# Side-chain swaps in a nanobody against an anti-sigma factor antagonist

The target was the anti-sigma factor antagonist from Streptosporangium.

Target sequence: MRDGAVSHFSVSVTDYRGCSVIALDGELDALSVPLLQQVLGDALARGRTHLVIDVAKLTFCDSTGIWVLAEGHQRAAAAGGRLTLAYVHGVLKRLLEVIRQAGVLPLDVEFITTLEW

Starting nanobody, numbered sequentially along the chain: QVQLVESGGGMVQPGGSLRLSCAASGFTFSDYWMSWVRRAPGKGPEWVSTIAEDGDRTSYADSVKGRFTISRDNAKNTLYLQMNSLKPEDTALYYCTALSFTFDDDYLDYRYYWGQGTQVTVSS

This is the structural model for those sequences.
Amino acid sequence: MRDGAVSHFSVSVTDYRGCSVIALDGELDALSVPLLQQVLGDALARGRTHLVIDVAKLTFCDSTGIWVLAEGHQRAAAAGGRLTLAYVHGVLKRLLEVIRQAGVLPLDVEFITTLEW
Amino acid sequence: QVQLVESGGGMVQPGGSLRLSCAASGFTFSDYWMSWVRRAPGKGPEWVSTIAEDGDRTSYADSVKGRFTISRDNAKNTLYLQMNSLKPEDTALYYCTALSFTFDDDYLDYRYYWGQGTQVTVSS
């Protein structure tokens, strides 16, 4: 299996010019977070510091999932890059705005409605 | 009735230390992200630090990294902030906040609470 998967969650990685696109499908929770952490770590270890998390097919995310995205952003920023969320809409966008407005985490990630090259 | 009560603030010289506490009641403490947020005179709120429900993950603003340590004791429903190497720019009213949320496809439910704050003043 080129990409990782656990029950009800899978991750695929595609390298595009200047970035790595990490597409999430399913539910991001405590059971699936280790797979995402491994994929993020591997991309950073390969020197990919410009990471795009495609959340178009993300159907559930709990507090652990949000925390891992925030950690990924901080790790990418520390390496001189960035983490960007793509296709953030609906309820997830509202949640991220609530977290940002509440001042609970520096979730200062960029939002992209489409992938562009 | 939800309550977040901060304590441990006071006046301290630059370079000194303080430990803040936040006693929580009226909700299931272990279900909540807990944070410290501060408001300096004439400024808006500034996030300081957040700790996950079970204490296994923490995050800090760049301005306090290496000097402040957030912790929680879920058995005592208490949040802490150990502040070392305090600077005049750390002078602020420090608030305890709590956030819980559930997210799925078309549904978001969240609860968010603020305390009254405890004053920290760092001056020579």

All structures and outcomes described here were computed, and none was measured at the bench.

Trial 1. Tyr112His, in CDR3, increased predicted affinity sharply, and the variant became the incumbent. The tyrosine had rested against target Ala102 and hydrogen-bonded to its backbone, whereas histidine kept only the packing. Elsewhere, binder Trp33 gained a hydrogen bond to target Ser63, and binder Leu108 reached target Val98. The smaller ring may have let the rest of the nanobody settle more favorably.

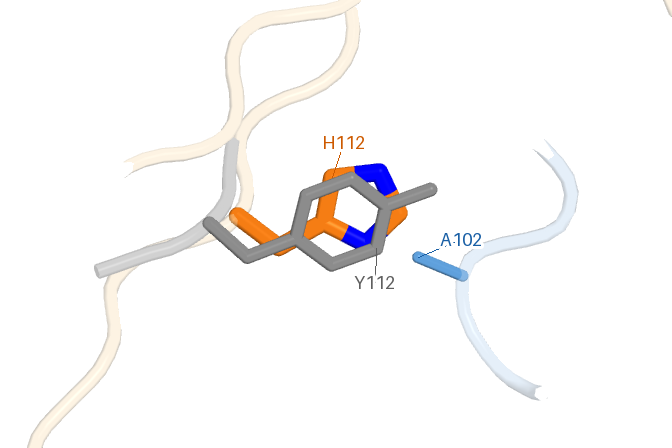
Tyr112His beside target Ala102, with the old side chain in gray, the new one in orange and the target in blue. Only one of the repeated predictions is pictured each time, with dashes for its possible hydrogen bonds; a bond that most other predictions lack is treated as absent in the text.

Trial 2. The CDR2 pair Glu53Asp/Ser59Arg came out far behind the incumbent in the prediction. Glu53 had hydrogen-bonded to target Ser63, and Ser59 had lain against target Trp67. The variant could not be placed reliably on the target, so there were no new contacts to inspect. Either the shorter acid or the bulkier arginine could have been responsible.

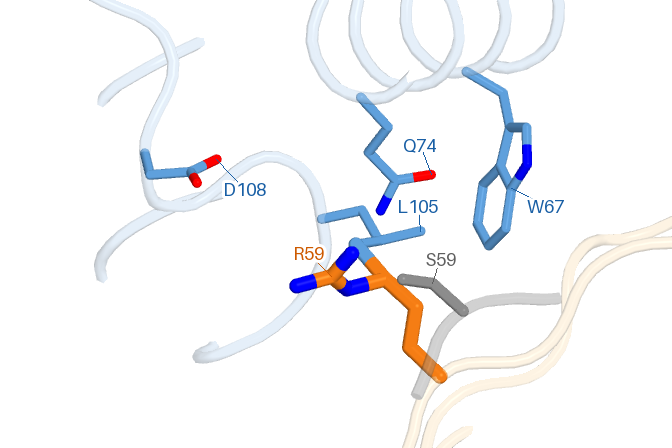
Ser59Arg with target Trp67, Gln74, Leu105 and Asp108.

Trial 3. With Leu99Phe in CDR3, the predicted effect was positive, and the swap was carried forward. Leucine had only grazed target Val98, Ala102 and Val104, while phenylalanine packed against all of them and against target Ile99. The larger ring probably filled this nonpolar patch more completely, outweighing the loss of contacts from binder Ser35 to target Val104 and from binder Leu108 to target Val98.

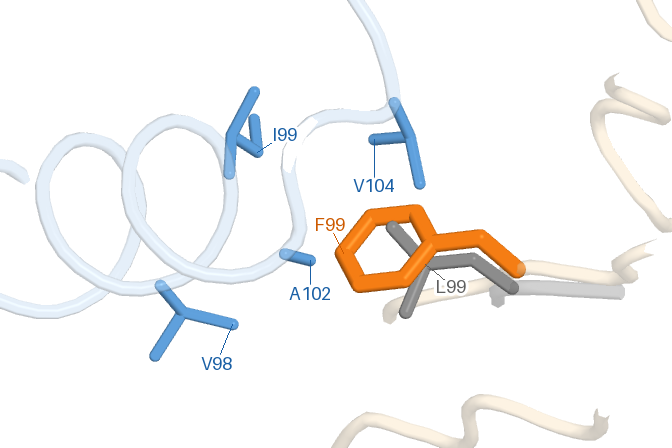
Leu99Phe among target Val98, Ile99, Ala102 and Val104.

Trial 4. Tyr110Glu, also in CDR3, left predicted affinity essentially unchanged and was not kept. Both side chains leaned on target Val98, which suggested that the methylene groups of glutamate could stand in for the aromatic ring there.

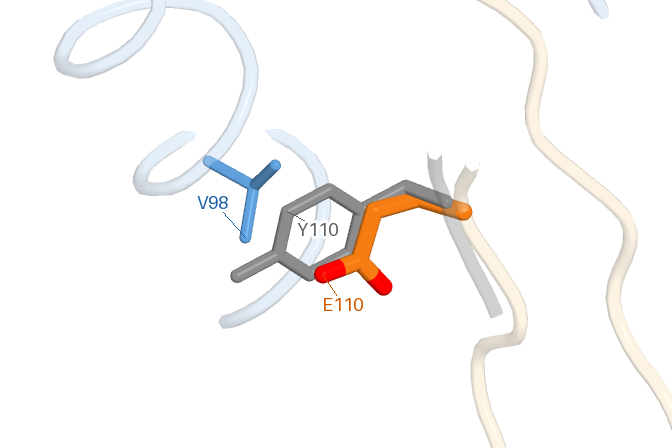
Tyr110Glu next to target Val98.

Trial 5. Glu53Phe/Tyr107Asp underperformed badly in silico. In CDR2, phenylalanine packed against target Ser63 and Thr64 but could not make the glutamate's hydrogen bond to Ser63, and binder Trp33 lost touch with target Ile99. Position 107 in CDR3 only brushed target Val91 before and after. The change at 53 therefore looked the likelier cause, although the swaps were not tested apart.

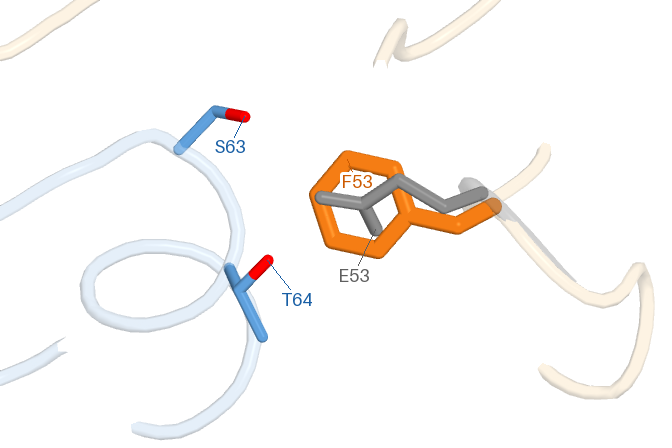
Glu53Phe near target Ser63 and Thr64, with the old binder laid onto the new pose.

Trial 6. Predicted affinity decreased steeply with the CDR3 swaps Phe99Leu/His112Asn. Leucine still reached target Ile99 and Val104 but gave up Val98 and Ala102. Asparagine hardly met target Ala102, where histidine had packed against both Ala102 and Val104. Undoing trial 3 presumably accounted for some of the loss, and both smaller residues seemed to leave the same nonpolar patch less well covered.

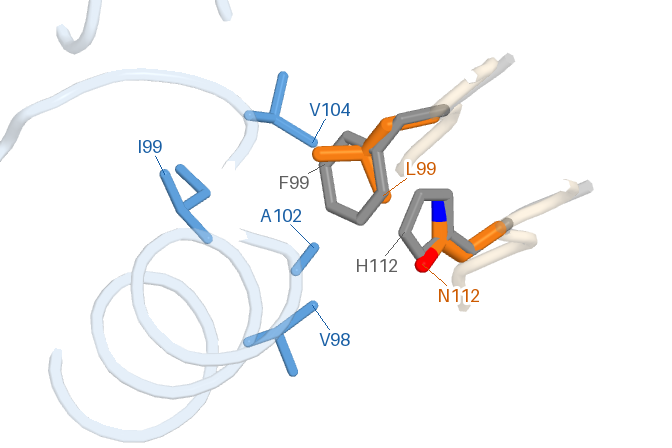
Phe99Leu/His112Asn with target Val98, Ile99, Ala102 and Val104.

Trial 7. Thr50Gln, in CDR2, had a negative predicted effect. Like threonine, glutamine packed against target Trp67 and hydrogen-bonded to the backbone of target Val104. It also added packing on target Val104 and Leu105, while binder Phe101 picked up target Ile66. The contacts did not explain the decline, though a longer, more flexible side chain may have been costly to hold in place.

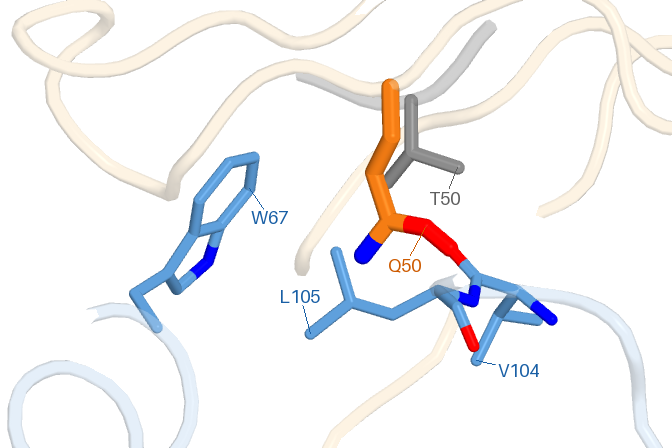
Thr50Gln beside target Trp67, Val104 and Leu105.

Trial 8. Thr58Leu/Leu108Tyr came out level with the incumbent in the prediction and was set aside. Position 58 in CDR2 remained at the fringe of target Trp67. In CDR3, tyrosine kept the leucine's contacts with target Arg94 and Leu95 and added Val91, and binder Phe101 gained target Ile66 and Ile99. The extra packing brought no evident net benefit.

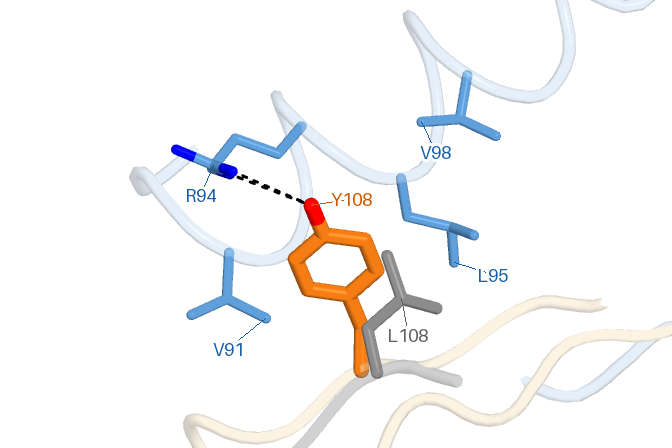
Leu108Tyr with target Val91, Arg94, Leu95 and Val98.

Trial 9. For Thr50Arg/Asp104Asn, the predicted effect was strongly negative. Arginine lay against target Trp67 and Leu105 but lacked the threonine's hydrogen bond to the backbone of target Val104. The binder's own residue 104, in CDR3, made only glancing contacts in either form. The more plausible trouble was a long, charged side chain at position 50, among largely nonpolar neighbors.

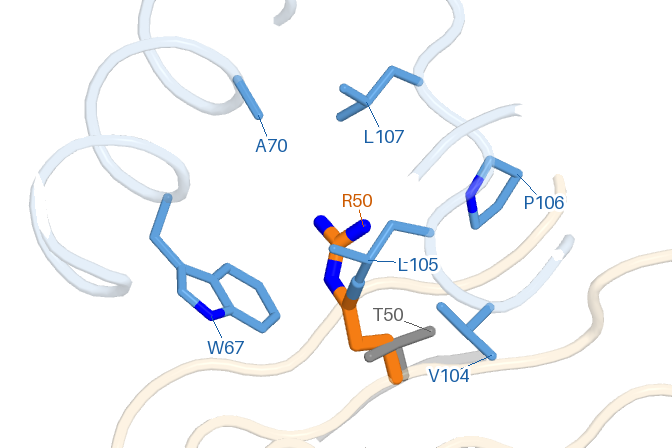
Thr50Arg with target Trp67, Val104, Leu105 and nearby residues.

Trial 10. Arg57Ile/Tyr107Val made no appreciable difference in silico, so the incumbent stayed. In CDR2, isoleucine preserved the contact with target Trp67 and replaced the salt bridge to target Glu71 with simple packing. At CDR3 position 107, the faint contact with target Val91 disappeared. The salt bridge appeared dispensable in this combination, perhaps because packing compensated for it.

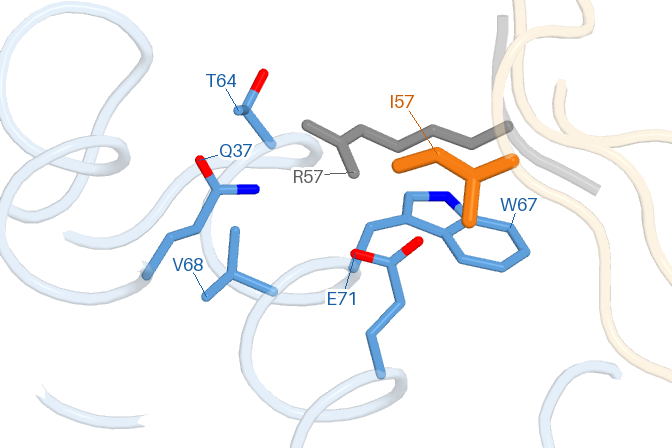
Arg57Ile with target Gln37, Thr64, Trp67, Val68 and Glu71.

Trial 11. Predicted affinity held steady with Ser59Arg/Asp106Glu, and neither swap was retained. Arginine kept the serine's contact with target Trp67 and extended to target Gln74 and Leu105, while either acid at CDR3 position 106 merely skimmed target Val91. Since Arg59 was tolerated here, Glu53Asp became the stronger suspect in trial 2, possibly because aspartate was too short to reach target Ser63.

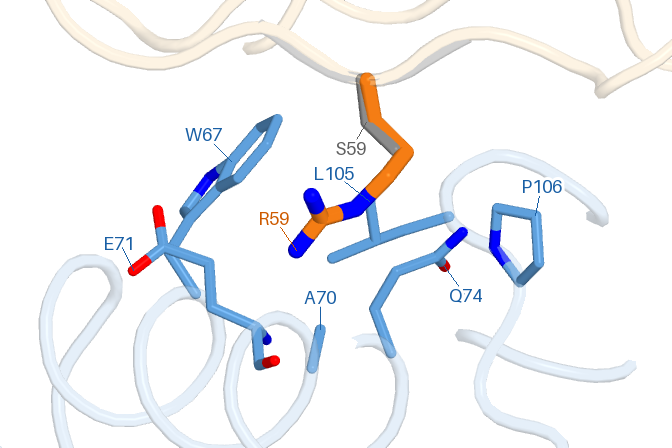
Ser59Arg with target Trp67, Gln74, Leu105 and their neighbors.

Trial 12. The CDR2 swap Ala52Tyr caused a large decrease in predicted affinity. Both residues packed against target Trp67, but with tyrosine present, binder Arg57 lost its salt bridge to target Glu71. Trial 10 argued against that loss being the whole explanation. More likely, the big ring crowded a spot beside Trp67 that suited a methyl group.

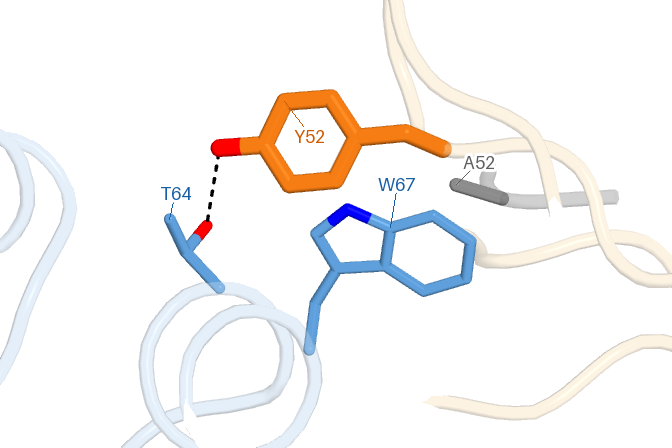
Ala52Tyr near target Thr64 and Trp67.

Trial 13. Arg57Lys/Phe103Gln outperformed the incumbent in silico and replaced it. In CDR2, lysine maintained the contact with target Trp67 and the salt bridge to target Glu71, and also packed against that glutamate. In CDR3, glutamine held on to target Phe60 and Val91 but released Cys61, Leu92 and Leu95, while binder Asp106 gained a backbone hydrogen bond to target Arg94. A better-fitting lysine or a small adjustment of CDR3 could have helped, but neither swap could be credited alone.

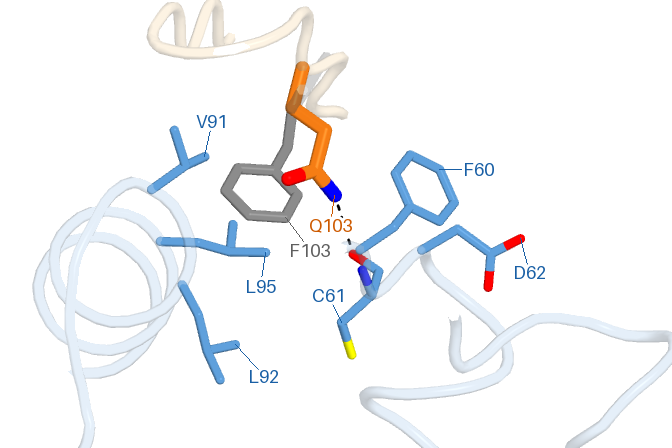
Phe103Gln with target Phe60, Cys61, Asp62, Val91, Leu92 and Leu95.

Trial 14. Trp33Phe/Thr50Leu fell far behind in the prediction. The CDR1 tryptophan had hydrogen-bonded to target Ser63 and packed across target Ser63, Ile66, Trp67, Ile99, Val104 and Leu105, whereas phenylalanine touched only Ser63. Leucine at 50 met target Trp67 and Leu105 but had no hydroxyl to offer the target Val104 backbone. The pose shifted, breaking the salt bridge from binder Lys57 and separating binder Ala52 and Gln103 from target Trp67 and Phe60, respectively. Together, the original residues appeared to anchor the nanobody's orientation.

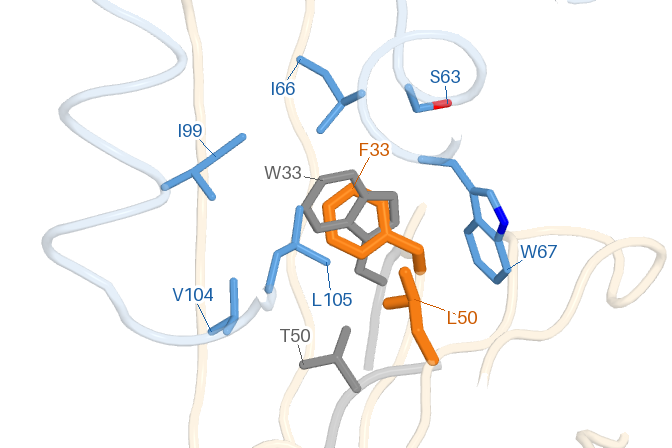
Trp33Phe/Thr50Leu with target Ser63, Ile66, Trp67, Ile99, Val104 and Leu105.

Trial 15. In CDR3, Phe101Leu/His112Phe decreased predicted affinity greatly. Leucine kept target Leu95 but no longer reached Asp62 or Ser63, and phenylalanine at 112 kept target Ala102 but not Val104. The hydrogen bond from binder Trp33 to target Ser63 and the salt bridge from binder Lys57 to target Glu71 also vanished. One or both swaps seemed to disturb the fit well beyond CDR3.

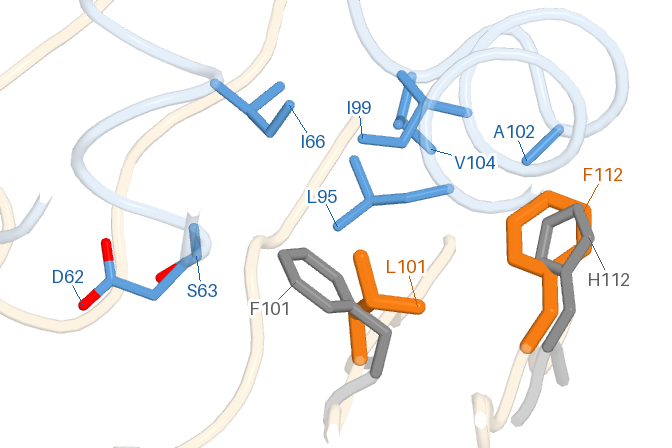
Phe101Leu/His112Phe with target residues including Asp62, Ser63, Leu95, Ala102 and Val104.

Trial 16. Trp33Ala/Ser59Arg underperformed by a wide margin in silico. No trustworthy bound arrangement emerged, so the fate of the old contacts could not be seen. Because Arg59 had been tolerated in trial 11, the likelier cause was removal of the indole that had bridged target Ser63, Trp67, Ile99 and Val104.

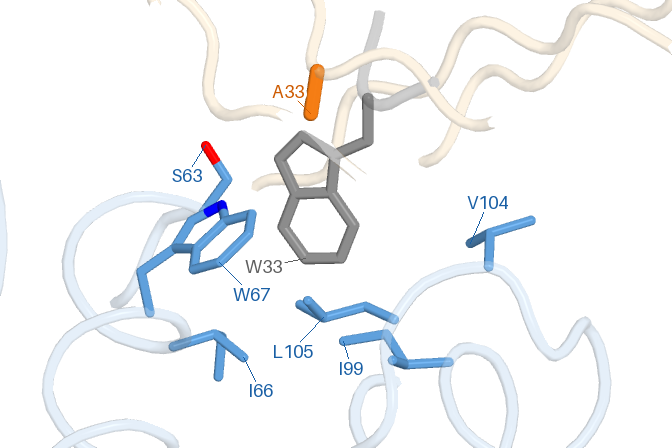
Trp33Ala with target Ser63, Ile66, Trp67, Ile99, Val104 and Leu105.

The best design overall came from trial 13 and carried Arg57Lys/Leu99Phe/Phe103Gln/Tyr112His. It came out far ahead of the starting nanobody in the prediction, with a confidently modelled interface.

Final sequence: QVQLVESGGGMVQPGGSLRLSCAASGFTFSDYWMSWVRRAPGKGPEWVSTIAEDGDKTSYADSVKGRFTISRDNAKNTLYLQMNSLKPEDTALYYCTAFSFTQDDDYLDYRHYWGQGTQVTVSS

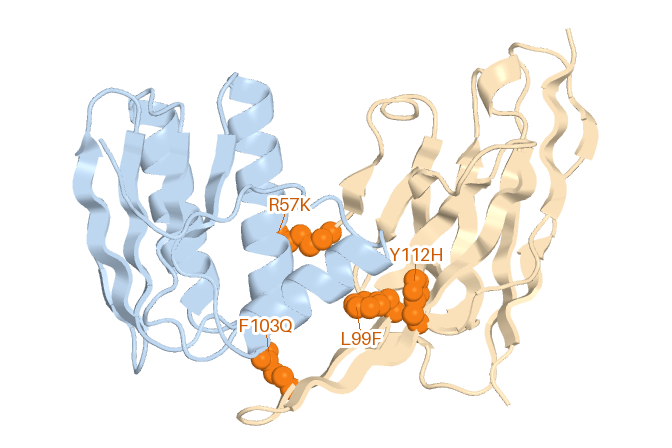
The whole final complex, with the target in pale blue, the binder in pale orange and the side chains that differ from the start as orange spheres.

The predictions favored a binder that covered the target's helical surfaces around Trp67 and Leu95 to Ala102, along with the loop bearing Val104 and Leu105. At the center, they favored binder Trp33, whose indole combined broad packing with a hydrogen bond to target Ser63. Binder Phe99 and His112, each supported by a single swap, suited the nonpolar patch around target Ala102. Framework Trp47 held the target's Val104 loop but was never varied.

In CDR2, the preference was for small residues at 50 and 52, with the Thr50 hydroxyl facing the target backbone, and probably for a full-length glutamate at 53. Lys57 and Gln103 were favored as a pair, and Phe101 looked worth keeping, although it was never changed alone. Binder positions 58, 59, 106, 107, 108 and 110 each accepted a swap in at least one variant, without gain. The changes to avoid, by these predictions, were added bulk at 50 or 52, a smaller side chain at 33 or 99, and probably any sacrifice of the hydrogen bonds to target Ser63. Extra contacts alone did not reliably increase predicted affinity.